# Shaping a minibinder for an Atlauavirus virion structural protein

A tryptophan, set between a proline and a glycine in a loop, marks the binding site on this virion structural protein from Atlauavirus. Nearby, a target helix presents a nonpolar face with polar residues at either end.

Target sequence: MKTFRYSSTDLNQGMANLLISLEHGVASDRVQVNPIEVGTPVVSYVTDTTRRGTHVIVGFARGTTTEANPWGTEGLKTVYQVAWVAEAVRFIPEAVVPIVSTTRANEEMAQALMVAALAPRY

Starting minibinder, 79 residues: DLDALPGESTEEYRRRIVKEGYGDKFTEEELEDIMDPKSPKPQRIIKRLLGGPPDAPNIDPEVLYLVAKQRVRKKRRRQ

Predicted starting complex, target first:
């Protein structure tokens, strides 16, 4: 599973980055993009302490590509190609998946977000 | 790297960017409603465009501007 946590200190920019990821079918690593197995689960999210929950999209890796930076102004960037499962951002309340602040807990949080986001809505 | 036109206010600039980035997604009336600071914020329209059910948390209209700005940058790179 690959996880991408966008900034929560600038929520509007974090949300914009998440929506750009959804629109373009991409996800980015901050450091560098390594080969990824097709079908690897991908979780991208922004925590929202004002609304007390997390905005999340879930998908599966399709490979990598190099393209004009989808989030920036110039240059080429190698990104993960992702088939997002939902056409829209899902909001997961803090009561369902607690918001954690430590980097060591991020994977557990992201896995719980994936399960919650894929659950049927009734 | 996107410049305002001479004499263009900040509001006029943002409206033009949103129109250029999302012009095929909104009617002129919808654009006017979204960009008018005195209008009720039309969260149904914003959520329809940015994705999300009507009962999702409201989305700050600034998010729409930020996404539109990147859409314009992408369009201009291809020209």

All structures and changes in binding described here are computed, not measured. Each trial makes replacements in the baseline, the best binder so far, and is compared with it.

## Trial 1: D60->N

Does binder loop residue D60 need its charge?

Result: Predicted affinity falls. Asparagine still touches target N12, but neither it nor binder E62 now hydrogen-bonds to that residue. The carboxylate is probably the better acceptor here.

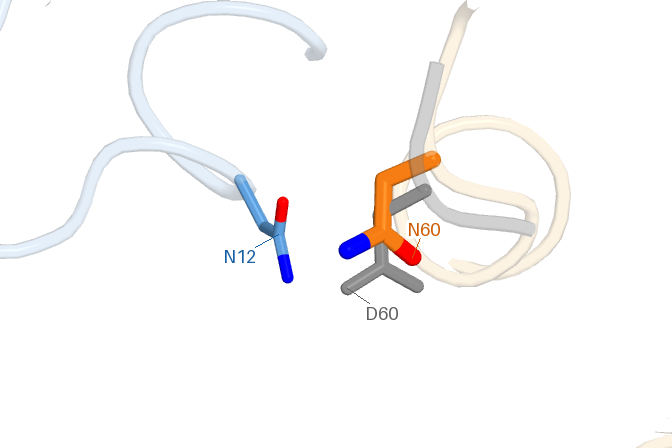
D60->N beside target N12, with the old side chain gray, the new one orange and the target blue. These views use one predicted model apiece and draw its polar contacts as dashes; a bond that most other predictions lack is treated as absent in the text.

## Trial 2: K74->N

What happens when a long lysine on binder helix 4 becomes a short amide?

Result: The replacement is predicted to improve binding and joins the baseline. Lysine touches and hydrogen-bonds to target H24, whereas asparagine bonds to the backbone of target P70. The shorter side chain may cost less to hold in place.

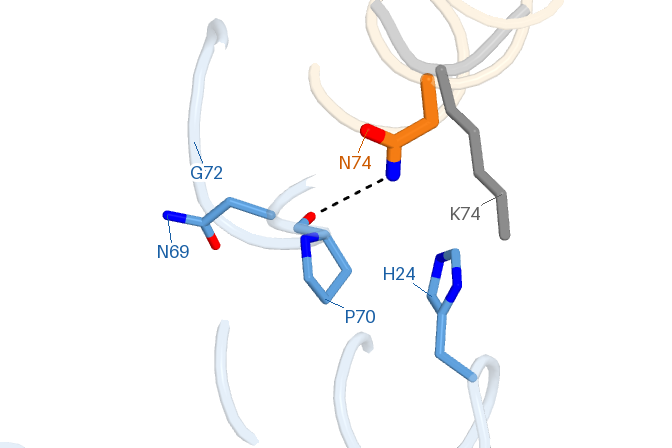
K74->N with target H24, N69, P70 and G72.

## Trial 3: L66->F

How does an aromatic ring compare with leucine on helix 4?

Result: Predicted affinity falls sharply. Leucine rests against target N12 and A16, while phenylalanine keeps only N12. A broad, rigid ring may fit poorly between the helices.

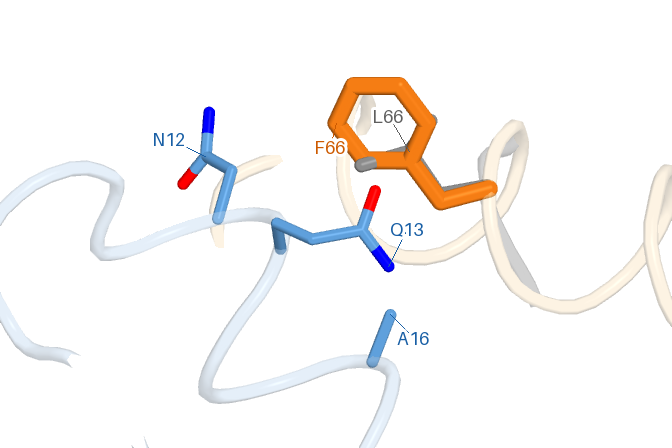
L66->F with target N12, Q13 and A16.

## Trial 4: V63->F/R77->I

What if binder position 63 grows while 77 turns nonpolar?

Result: The pair is expected to reduce affinity greatly. In the baseline, V63 nestles among target N12, M15 and A16, and R77 hydrogen-bonds to the backbone of target N69 and G72. The variant cannot be placed reliably, so crowding and lost bonds are only plausible causes, and neither replacement can be singled out.

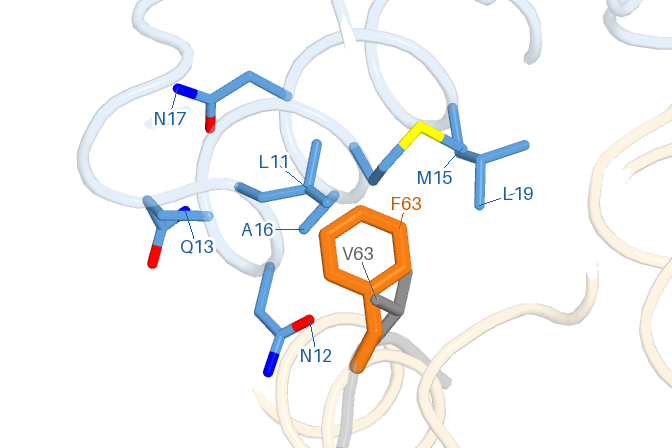
V63->F laid onto the earlier design's pose, near target N12, M15, A16 and L19.

## Trial 5: A56->Y/N58->Y

What do two tyrosines do in the loop before helix 4?

Result: The variant outperforms in silico and becomes the baseline. Where alanine has no lasting contact, Y56 lies against target H55, R90 and F91 and hydrogen-bonds to H55. Position 58 keeps its backbone bond to target R51. Since the tyrosines arrive together, neither earns separate credit.

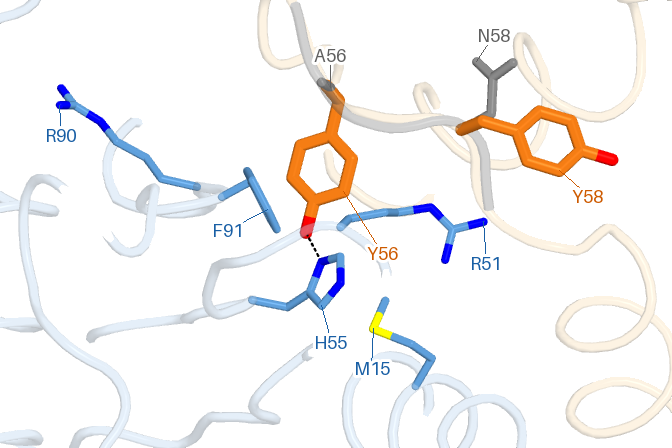
A56->Y/N58->Y with target R51, H55, R90 and F91.

## Trial 6: G52->L/Y58->D

How does the same loop respond to a leucine and an aspartate?

Result: Predicted affinity rises, and both are kept. Unlike glycine, L52 settles against target L19, while D58 preserves the backbone bond to target R51. Other contacts shift: binder D55 gains a salt bridge to target R121, for example, and binder V67 leaves target L19. The benefit could come from either replacement or from this rearrangement.

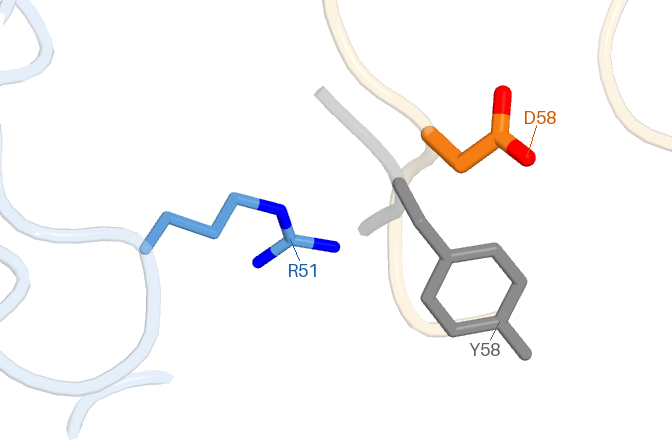
Y58->D beside target R51.

## Trial 7: I17->V/Q43->N

Does shortening side chains in binder helices 1 and 3 matter?

Result: Predicted binding is about the same, and the baseline stands. Neither position engages the target steadily, before or after.

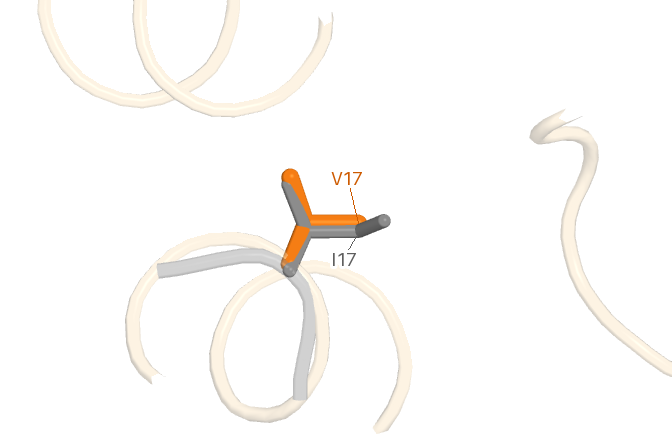
I17->V, with no target residue close enough to draw.

## Trial 8: L5->R

What does a positive charge near the binder's N-terminus do?

Result: The predicted effect is neutral, so L5 stays. Neither side chain holds a contact with the target from this loop.

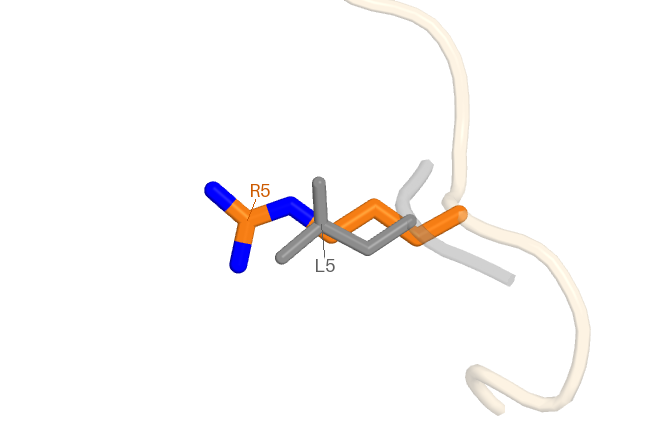
L5->R, with no target residue nearby.

## Trial 9: L50->G/R77->Y

What follows when binder position 50 loses its side chain and 77 gains a ring?

Result: The pair is predicted to impair binding severely. L50 packs against target L19, which glycine only grazes. Tyrosine trades arginine's bonds to the backbone of target N69 and G72 for bonding at G75. Either loss could matter, and glycine may also loosen helix 3.

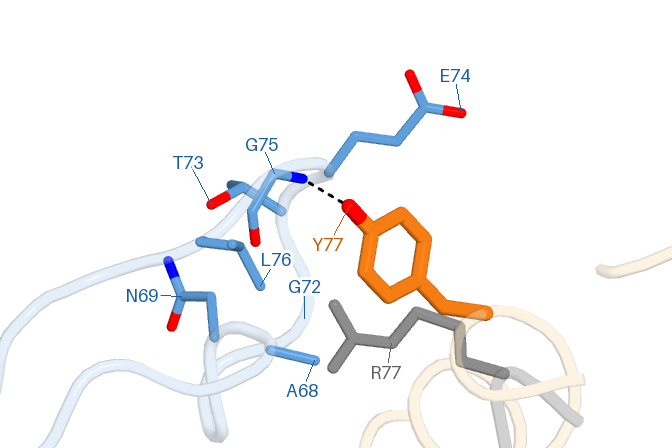
R77->Y with target A68, N69, G72, T73, E74 and G75.

## Trial 10: R71->E

What does reversing a charge on helix 4 do?

Result: The predicted effect is negative. Arginine forms a salt bridge with target E23, whereas glutamate hydrogen-bonds to target H24. Binder K25 pairs with E23 instead, apparently without making up for an acid placed near another acid.

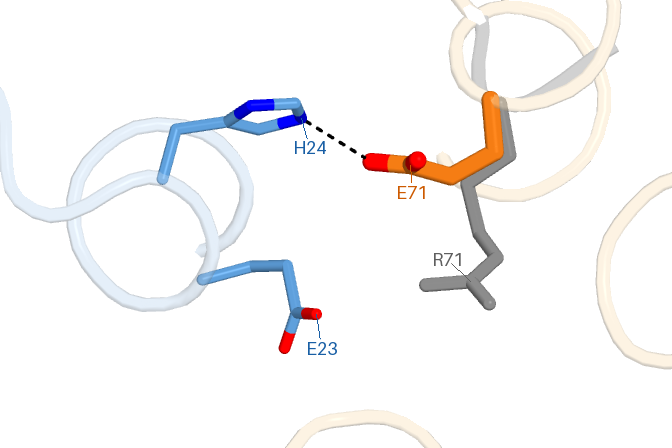
R71->E with target E23 and H24.

## Trial 11: L66->Y

How does a ring bearing a hydroxyl fare at binder position 66?

Result: It underperforms in silico. Tyrosine retains target N12 and A16 but loses Q13, which leucine touches in this baseline, and binder P53 parts from target V89. Ring shape is again a likely difficulty.

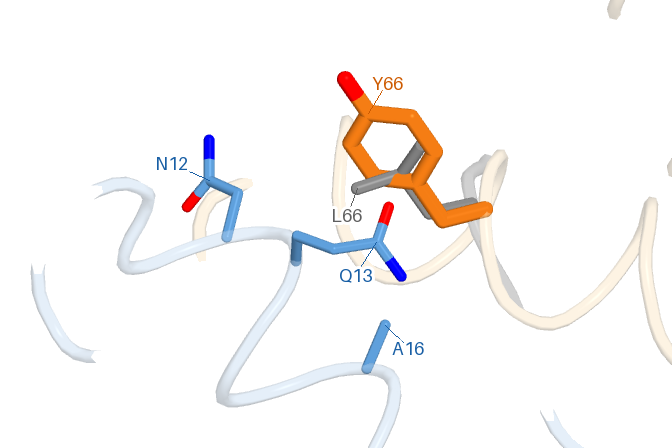
L66->Y with target N12, Q13 and A16.

## Trial 12: Y56->A

What happens when binder position 56 returns to alanine?

Result: Predicted affinity holds about level, and the baseline keeps Y56. The ring's contacts with target H55, R90 and F91 vanish, but binder P57 now reaches target R51 and H55, perhaps compensating. A residue can touch much of the site and still be dispensable.

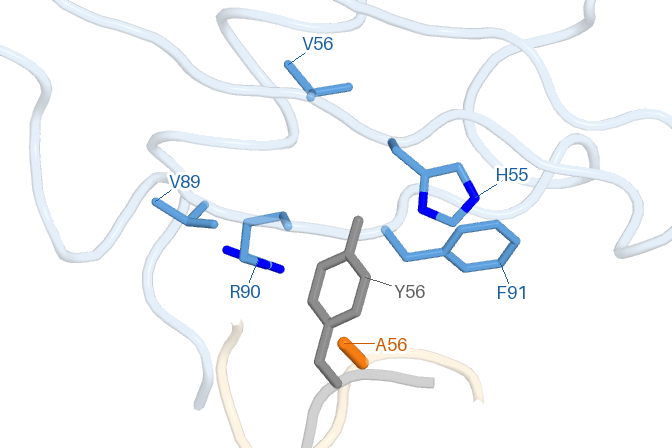
Y56->A with target H55, V89, R90 and F91.

## Trial 13: P42->R

Does exchanging proline for arginine in helix 3 make a difference?

Result: The replacement is expected to enhance affinity and is carried forward. Neither residue contacts the target steadily, so the contacts offer no explanation. An effect on helix stability or overall charge is possible.

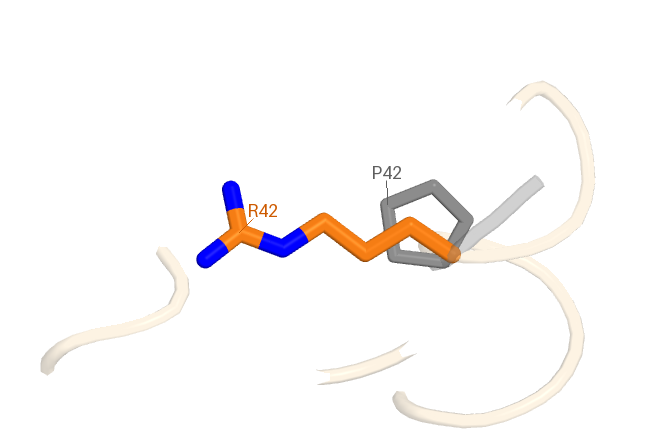
P42->R, with no target residue within drawing range.

## Trial 14: D58->Q

Is the charge at binder position 58 important?

Result: Predicted binding is essentially unchanged, and D58 remains. The hydrogen bond to target R51 persists, presumably because a backbone bond asks little of the side chain.

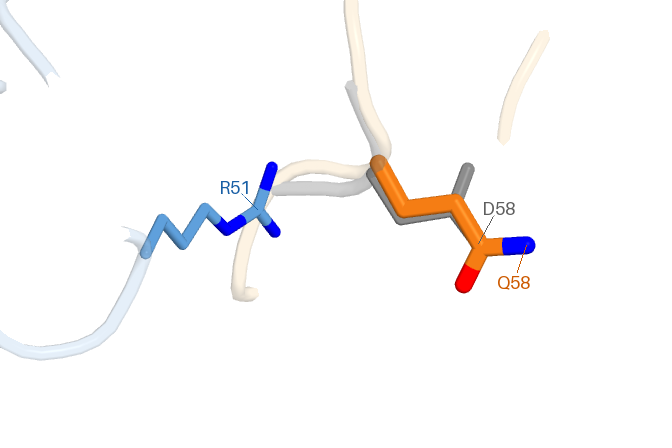
D58->Q beside target R51.

## Trial 15: E62->N

What if this helix 4 glutamate becomes shorter and neutral?

Result: The variant roughly ties in silico and is not adopted. Asparagine only brushes target N12, where glutamate packs, and binder V67 loses touch with target I20. Neither contact seems decisive.

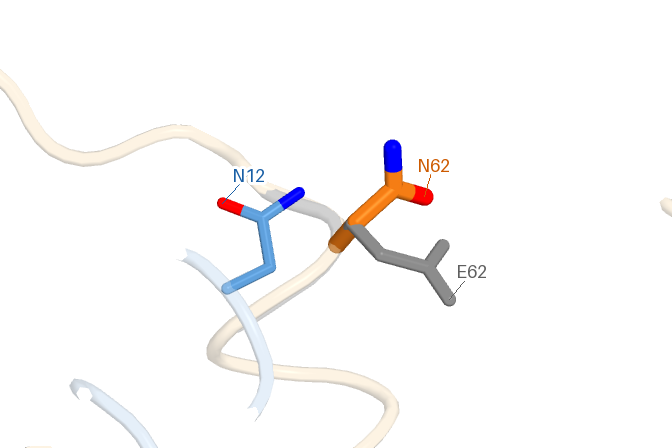
E62->N beside target N12.

## Trial 16: D60->I/L66->F

How do isoleucine at 60 and phenylalanine at 66 work together?

Result: Predicted affinity drops. Isoleucine cannot reproduce aspartate's hydrogen bond to target N12 and scarcely reaches it. Phenylalanine keeps target N12 and Q13 but loses A16. Both losses echo earlier trials, though their shares cannot be separated.

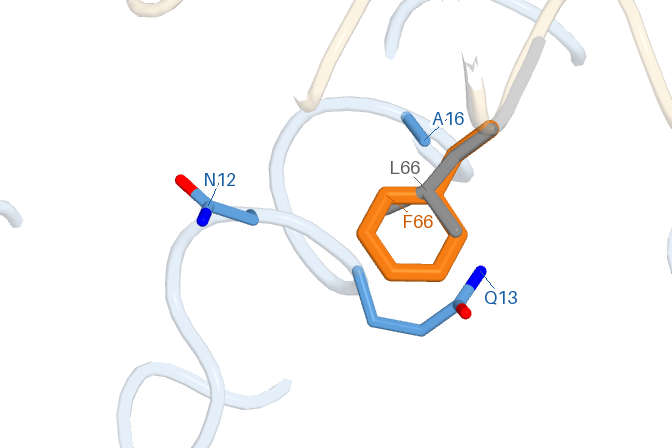
L66->F with target N12, Q13 and A16.

## Trial 17: G21->A/L66->K

What about lysine at 66, together with alanine in helix 1?

Result: Little changes in predicted affinity, and neither is retained. Position 21 has no steady target contact, while lysine matches leucine's contacts with target N12, Q13 and A16. Its flexible hydrocarbon stem probably fits where rings struggle.

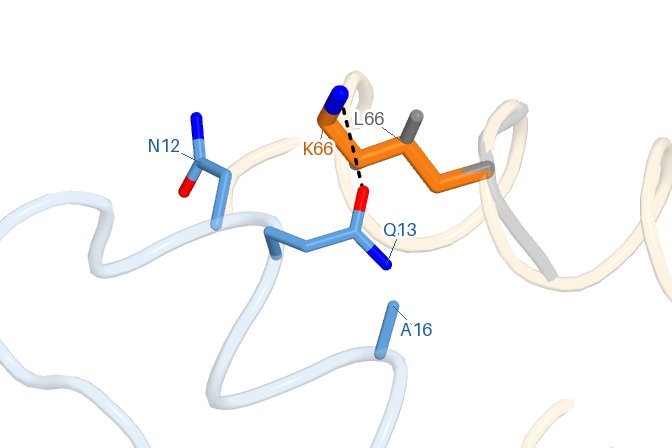
L66->K with target N12, Q13 and A16.

## Trial 18: G21->V/Q70->V

What do valines at binder positions 21 and 70 bring?

Result: They are predicted to impair binding. V70 still touches target I20 and the loop tryptophan, W71, but lacks the amide that bonds to the backbone of target P70 and G72. Neighbouring contacts also shift. With position 21 off the interface, the lost bonds are the likelier cause, though this trial does not isolate them.

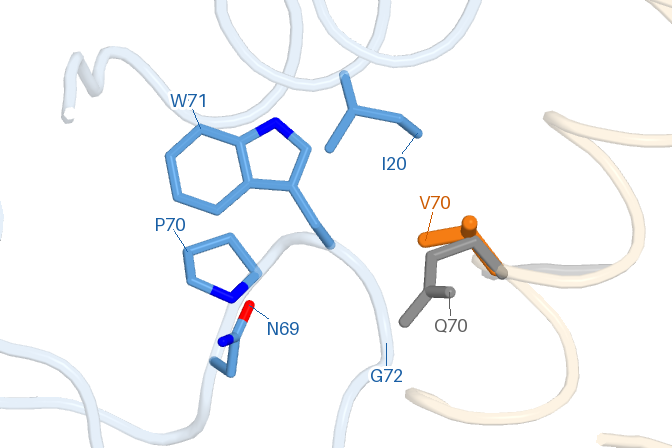
Q70->V with target I20, P70, W71 and G72.

## The final design and what the target wants

The best design is the baseline from trial 13. It carries P42->R/G52->L/A56->Y/N58->D/K74->N and far outperforms the start in silico, with a confidently modelled interface.

Final sequence: DLDALPGESTEEYRRRIVKEGYGDKFTEEELEDIMDPKSPKRQRIIKRLLGLPPDYPDIDPEVLYLVAKQRVRNKRRRQ

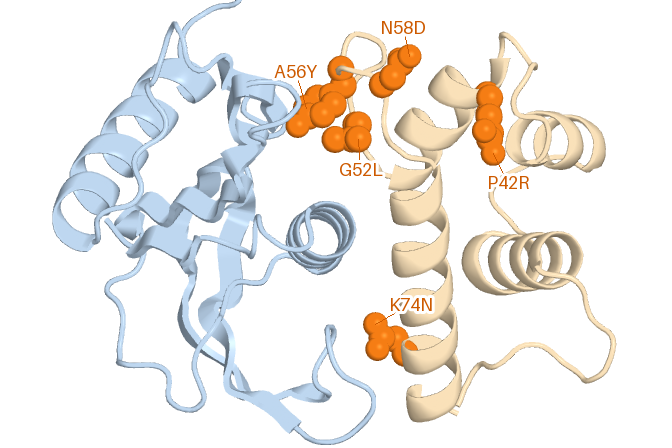
The final complex, with the target pale blue, the binder pale orange and side chains that differ from the start as orange spheres.

Along the target helix, around A16, L19 and I20, the predictions favor aliphatic binder side chains: L50, L52, V63, L66 and V67. Position 66 also appears to accept lysine. At the ends of that helix, they favor binder D60 as a hydrogen-bond acceptor for target N12 and binder R71 as a positive partner for target E23.

The target loop around W71 offers its backbone, and the favored designs meet it with hydrogen-bond donors: binder Q70, N74 and R77. Binder positions 56, 58 and 62 look more tolerant, while arginine is preferred to proline at 42 for reasons the contacts do not reveal.

The predictions disfavor rings at binder position 66, an acid at 71 and loss of the carboxylate at 60. Paired replacements also suggest caution with glycine at 50, bulk at 63, valine at 70 and removal of the arginine at 77.